The target is ParE from Bacteroidales, a plasmid stabilization protein of a family known as the toxins of toxin-antitoxin pairs.

Target sequence: MVIKWLAPSRQSLKDIVAYYKKEYAENAALKLITEIRTSVERLKEFPELAAVEPLLMSRDKTYRSLVVTKTYKVIYYIENDIINISDIWDCRQSPETNKKKIKE

Its site is a helical surface where hydrophobic side chains lie among charged and polar ones. The binder is a nanobody, numbered sequentially along its chain rather than by an antibody scheme.

Starting sequence: QVQLQESGGGLVQAGGSLRLSCTTSGLTSSIYTLSWFRQAPGEEREFVGAIIWSSGSTDYADSVKGRFTISRDNAKNTFYLQMNSLKTEDTAVYYCAALVRDPRTDSPGPVYWGQGTQVTVSS

Backbone model:
Amino acid sequence: MVIKWLAPSRQSLKDIVAYYKKEYAENAALKLITEIRTSVERLKEFPELAAVEPLLMSRDKTYRSLVVTKTYKVIYYIENDIINISDIWDCRQSPETNKKKIKE
Amino acid sequence: QVQLQESGGGLVQAGGSLRLSCTTSGLTSSIYTLSWFRQAPGEEREFVGAIIWSSGSTDYADSVKGRFTISRDNAKNTFYLQMNSLKTEDTAVYYCAALVRDPRTDSPGPVYWGQGTQVTVSS
């Protein structure tokens, strides 16, 4: 199965780097991103590893959320044997802020 | 394409030292970090340490701080894990990994992995 990083997820990775660089903590950001991408690679073997995401159950696609750390999770869906990484959610932000990052 | 190859693994007694090497090929200017991970049988892969390519800044897992040191040699496209004061719990397959910048989107990723090198620490 193939992994595809959609535009919002790529932007979230950039935003993580930019935020922690501004805070003089770039090494923590890059460690986090490595952990995120490493966790996502496990989906190739176990595509349905993560539970269905309750906040997105009304959407056309079946979104799942893979917990990576205490504060970050990966939002994805499976379509045509492609694992589509849709976004990276910071769980410290409001549910509504996170939810609207995923287009209807 | 970035390719990574580890070397330097082997059998060593507890309290001993070992130096692992990771030789990289491909676009080194696109690398954000070079990292070491390890995996013991029946366990998940565990972060060991990383070096940020641009700054040379390093970070380590708490279990190895003060015992392990990451360094690099840009002229040889190689980075190293110096392991001192080895313990039996350090026994694992050690992997190097590179987090690179996607040149098309300028986003962090993908991650490239080496094949792994076995380190066995005997009591």

Every structure and binding change here is a computational prediction, not an observation. Each candidate is compared with the parent sequence, the best design so far.

In the binder, CDR1's Y32 rests on target L30, and CDR3's V111 on target R37. How does a Y32F, V111I candidate stack up against the parent sequence on predicted binding?

Result: Behind it. Both mutations are conservative, yet the model cannot place this candidate reliably, and we cannot tell which is responsible.

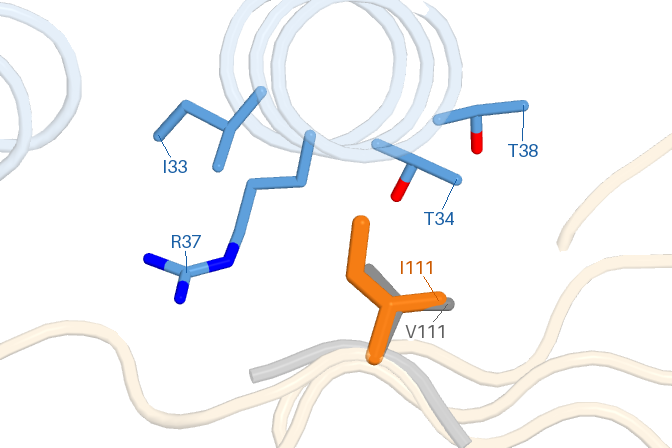
V111I near target T34 and R37, overlaid on the parent's pose, with the old side chain gray, the new one orange and target residues blue. Each close-up shows one of several predicted models, with close polar atoms joined by dashes; only those that persist from model to model count as bonds in the text.

Binder L99 in CDR3 lies against target L30 and I33, while its neighbour in the loop, P110, grazes R37. What binding outcome should we expect from L99D with P110Y?

Result: Likely impaired, with no dependable pose. A carboxylate against hydrophobic side chains is plausibly costly, though losing proline's rigidity could also matter.

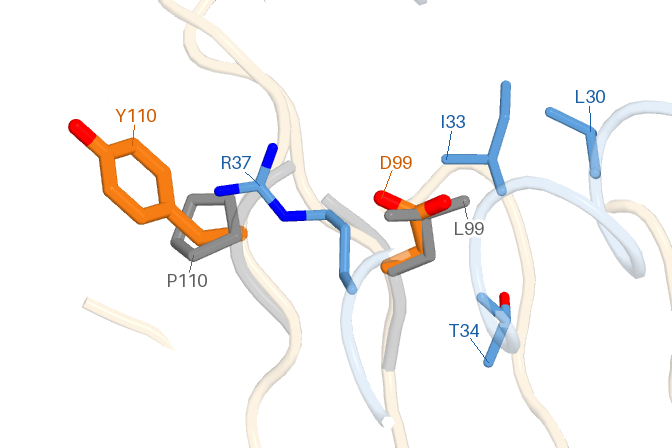
L99D and P110Y, overlaid on the parent's pose, near target L30, I33 and R37.

Binder W53 in CDR2 has no lasting target contact. T105 in CDR3 touches target R10 and hydrogen-bonds to K14 through the backbone. How do W53R and T105Y change predicted affinity?

Result: They probably raise it greatly, and both enter the parent sequence. Y105 touches R10 without the K14 bond, R53 makes no lasting contact, and binder D59 now meets target N27. This comparison alone cannot divide the credit.

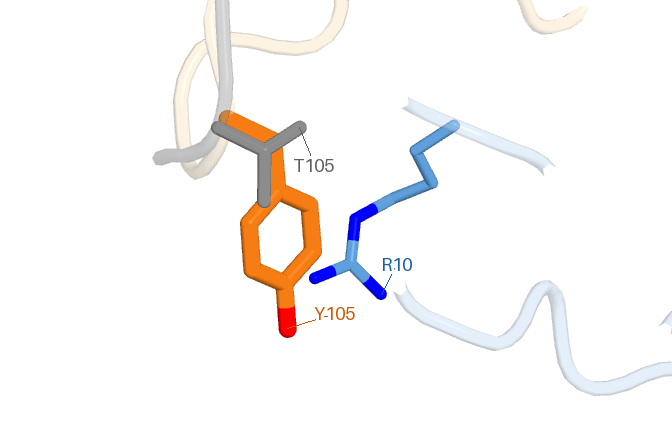
T105Y beside target R10.

In CDR2, I52 sits against target E26, N27 and L30, and D59 against N27. Is a candidate with I52S and D59R expected to keep, gain or lose binding?

Result: Likely to lose much of it, and its placement is uncertain. Shrinking a hydrophobic side chain or reversing a charge could each disturb the fit around N27.

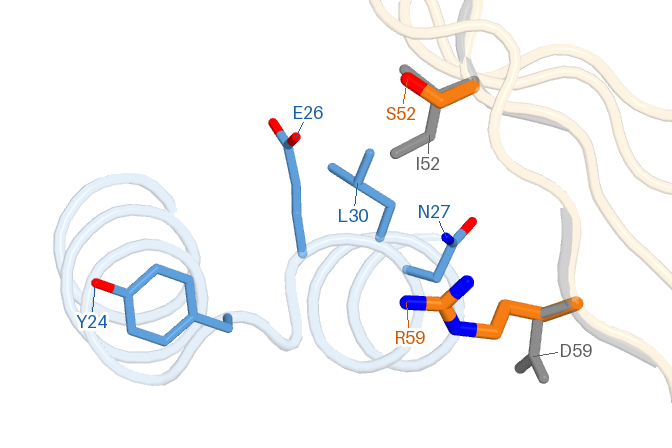
I52S and D59R, overlaid on the parent's pose, near target E26, N27 and L30.

G109 in the binder's CDR3 only brushes target R37. How does G109S compare with the parent sequence on modelled binding?

Result: Far behind it, with no reliable pose. Glycine allows backbone angles that other residues resist, so the loop may need it for shape or simply lack room for a side chain.

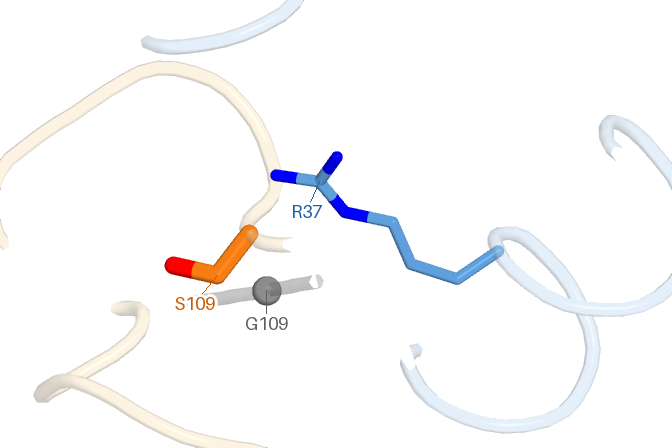
G109S, overlaid on the parent's pose, near target R37.

Binder Y32 touches target L30. P108 nestles against target L13, K14 and I33, with a backbone hydrogen bond to R37. What is the expected binding outcome of Y32R with P108F?

Result: Likely severely impaired, and the model settles on no pose. Phenylalanine may overfill proline's niche, or arginine may suit the L30 surface poorly.

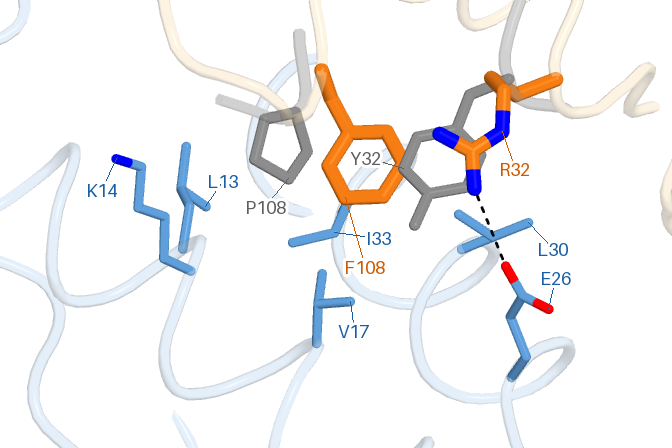
P108F and Y32R with target L13, K14, L30 and I33.

Binder V111 now contacts target T34 and R37. How does V111L change predicted affinity?

Result: It probably lowers it sharply. Leucine keeps both contacts, binder E44 gains a salt bridge with target R42, and G109 gains a backbone hydrogen bond to R37. The contacts do not explain the loss; perhaps the loop accommodates compact valine more comfortably.

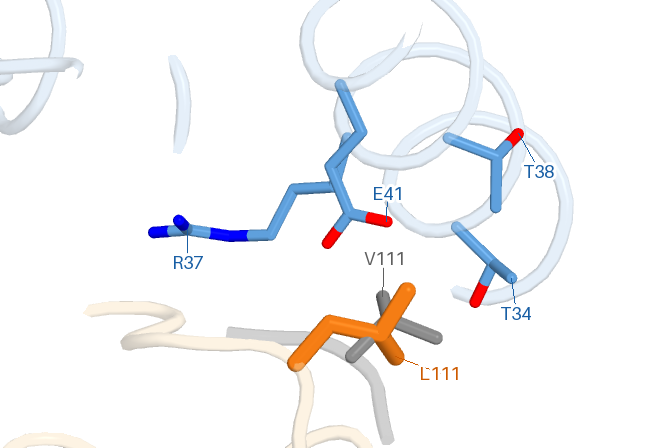
V111L among target T34, R37, T38 and E41.

Binder Y105 leans on target R10. Should we expect Y105T, which restores the original residue, to keep, gain or lose binding?

Result: Likely to gain, and it is carried forward. Threonine gives up the R10 contact and recovers the backbone hydrogen bond to K14, which may be worth more. The parent sequence now differs from the start only by W53R, so that mutation earns the earlier predicted gain. Having no lasting target contact, it presumably acts indirectly.

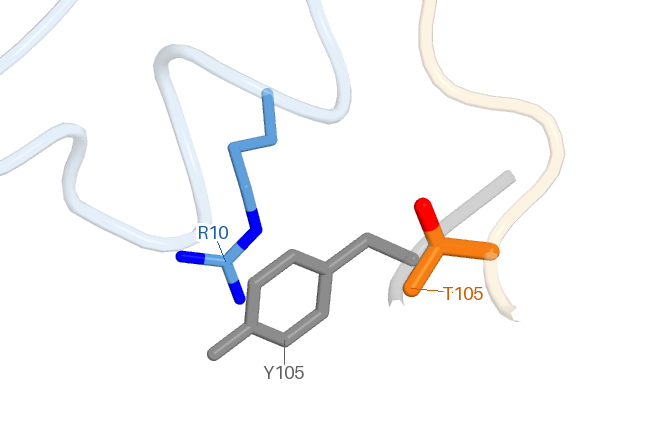
Y105T beside target R10.

Return to binder I52, against target E26, N27 and L30. How does I52S alone measure up to the parent sequence on predicted binding?

Result: Far behind it, with no trustworthy pose. Serine is damaging even without D59R, probably because it is too small and polar to cover L30 and its neighbours.

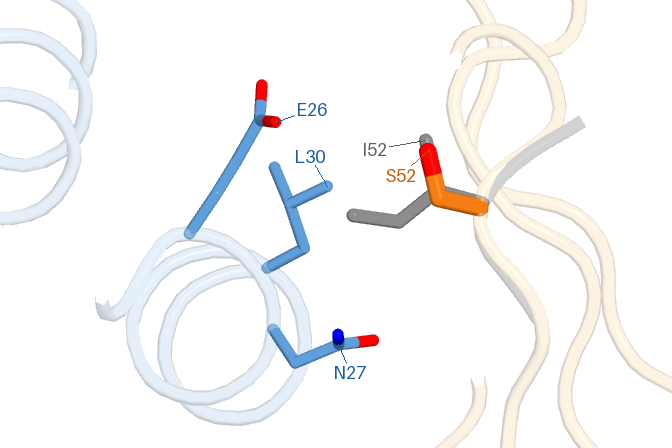
I52S, overlaid on the parent's pose, near target E26, N27 and L30.

Binder L99 touches target L30 and I33, and G109 skims R37. What binding outcome is expected for L99I with G109N?

Result: Likely badly impaired, again without a settled pose. This fits the suspected need for glycine at 109, although isoleucine's different branching at 99 may contribute.

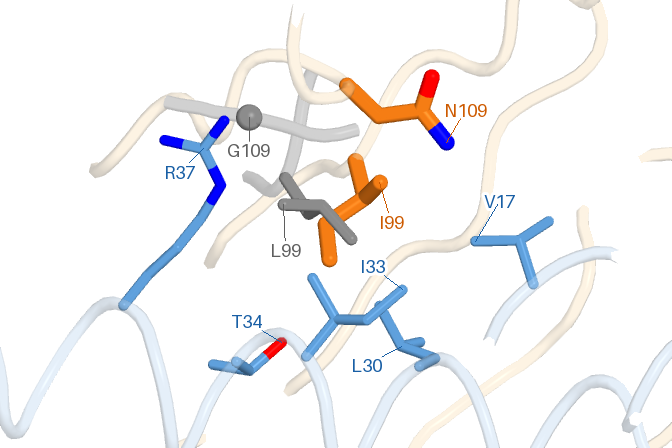
L99I and G109N with target L30, I33 and R37.

In the current parent sequence, Y32 contacts target E26 and L30 and hydrogen-bonds to E26, while S57 in CDR2 hydrogen-bonds to target N27. How do Y32M and S57L change predicted affinity?

Result: They probably lower it. Methionine only grazes L30, leucine has no lasting contact, and binder S107 shifts from target K14 to R10. Neither new side chain replaces the lost hydrogen bond at its position, so either could be responsible.

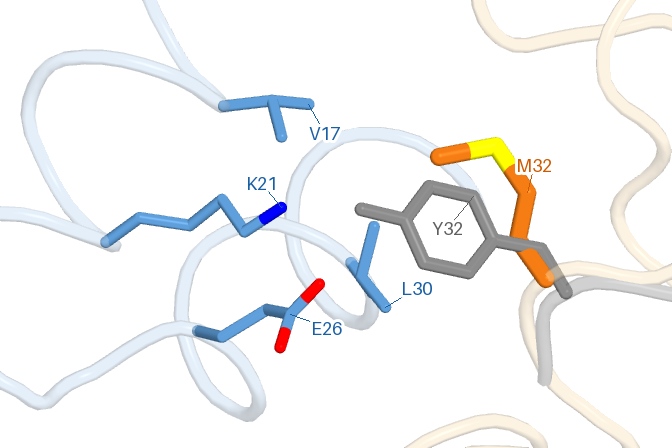
Y32M near target K21, E26 and L30.

T33 in the binder's CDR1 touches target L30. Is T33Y expected to keep, gain or lose binding?

Result: Likely to gain, and it joins the parent sequence. Tyrosine keeps L30 and reaches target K31 too. Its ring plausibly covers more of the leucine and lysine's hydrocarbon stem, while its hydroxyl tolerates polar surroundings.

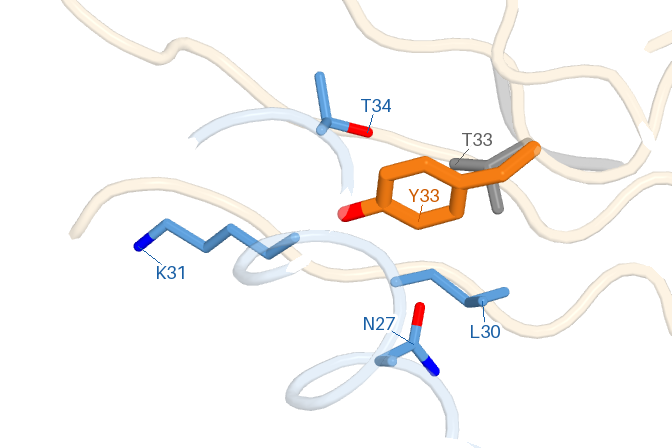
T33Y with target N27, L30, K31 and T34.

D106 in the binder's CDR3 makes only glancing contact with target K14. Where does D106N stand against the parent sequence on modelled binding?

Result: Roughly level, so we keep aspartate. Asparagine remains peripheral, and binder S107 loses its K14 contact. The negative charge apparently contributes little, despite the nearby lysine.

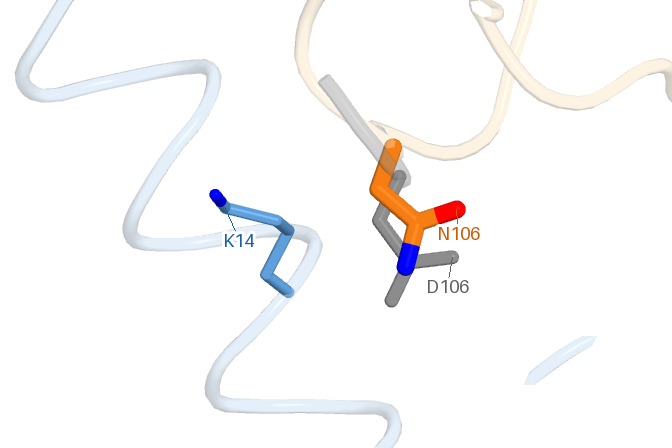
D106N beside target K14.

Binder I52 contacts target E26, N27 and L30, and S107 contacts K14. What binding outcome should we expect from I52F with S107Q?

Result: Likely strongly impaired. Phenylalanine keeps the same partners, glutamine touches K14 and R10 and hydrogen-bonds to R10's backbone, and binder P108 reaches target V17. However, the Y32 bond to E26, the S57 bond to N27 and the D59 contact with N27 disappear. The larger ring may push these neighbours away, but S107Q could share the blame.

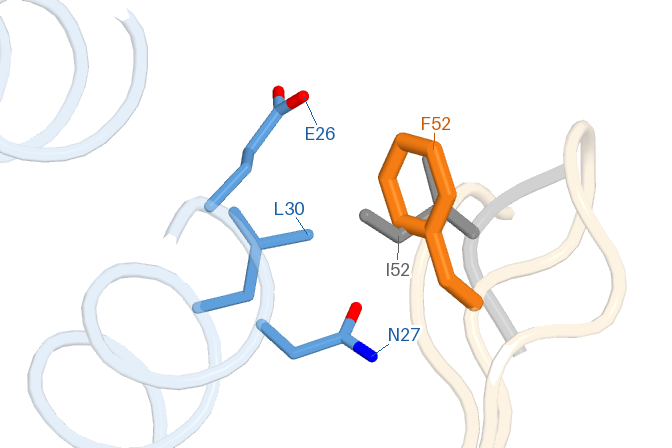
I52F against target E26, N27 and L30.

Consider binder Y32, lying against target E26 and L30 and hydrogen-bonded to E26. How does Y32L change predicted affinity?

Result: It probably leaves it about unchanged, and tyrosine stays. Leucine just brushes L30, while binder T105 picks up target R10. The E26 bond therefore seems dispensable here, which casts some suspicion on S57L in the earlier pair.

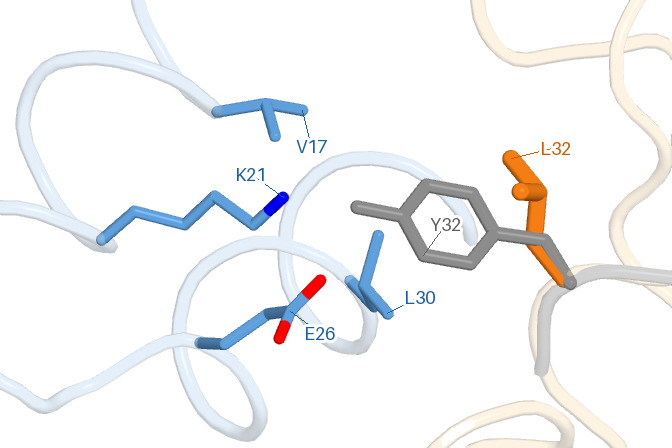
Y32L near target K21, E26 and L30.

With binder Y32 on target E26 and L30, and S107 on K14, is a Y32N, S107D candidate expected to keep, gain or lose binding?

Result: Likely to lose a great deal. Asparagine makes no lasting contact, and aspartate trades K14 for a salt bridge with target R10. An exposed ion pair may not repay the lost packing, though we cannot separate these mutations.

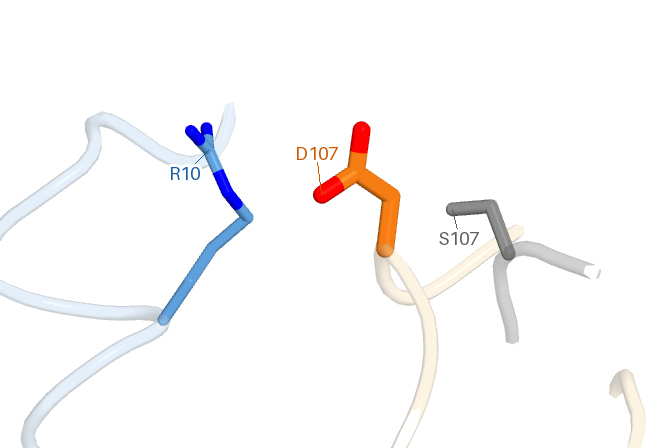
S107D near target R10, with the old binder overlaid on the new pose.

Binder Y32 meets target E26 and L30, and Y33 meets L30 and K31. How do Y32P and Y33F together fare against the parent sequence on predicted binding?

Result: Far behind it, with no credible pose. Proline may distort CDR1, so this says little about whether Y33 needs its hydroxyl.

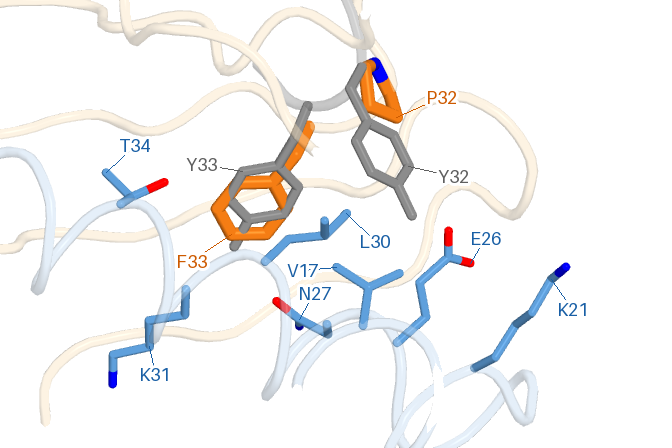
Y32P and Y33F with target E26, L30 and K31.

Binder D106 sits at the fringe of target K14. What is the expected binding outcome of D106S?

Result: Likely comparable, and the parent sequence stands. Serine makes the same faint contact, again suggesting that charge matters little here.

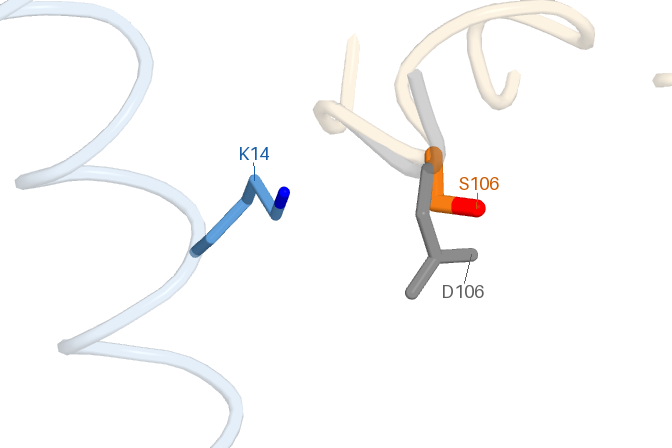
D106S beside target K14.

The best design carries W53R and T33Y. Its predicted binding is far better than the starting design's, and its interface is modelled with confidence.

Final sequence: QVQLQESGGGLVQAGGSLRLSCTTSGLTSSIYYLSWFRQAPGEEREFVGAIIRSSGSTDYADSVKGRFTISRDNAKNTFYLQMNSLKTEDTAVYYCAALVRDPRTDSPGPVYWGQGTQVTVSS

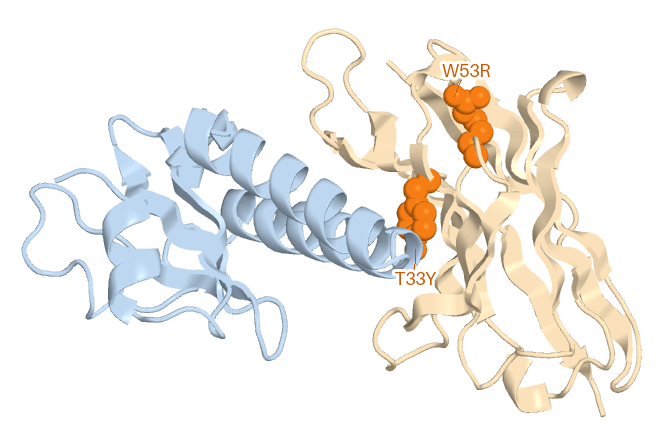
The final complex, with the target pale blue, the binder pale orange and side chains that differ from the start as orange spheres.

What, then, does this target want? The predictions favor hydrophobic cover over target L30 and I33, supplied by binder Y33, I52, L99 and P108, with the aromatic ring at 33 extending to K31. Around that patch, binder S57 and D59 meet target N27, T105 hydrogen-bonds through the backbone to K14, and V111 meets T34 and R37. Framework residues F37, F47 and W113 rest on target T34, K31 and T38, respectively, though their importance is untested.

The predictions also favor arginine over tryptophan at binder position 53, threonine over tyrosine at 105, glycine at 109 and valine at 111. Position 106 accepts small polar residues, and 32 accepts leucine as well as tyrosine. They disfavor serine at 52, serine at 109 and leucine at 111. On the weaker evidence of paired mutations, they also discourage charge at 99 and aromatic bulk at 52 or 108. New salt bridges and hydrogen bonds appear even in candidates predicted to bind far worse, so added contacts alone are a poor guide.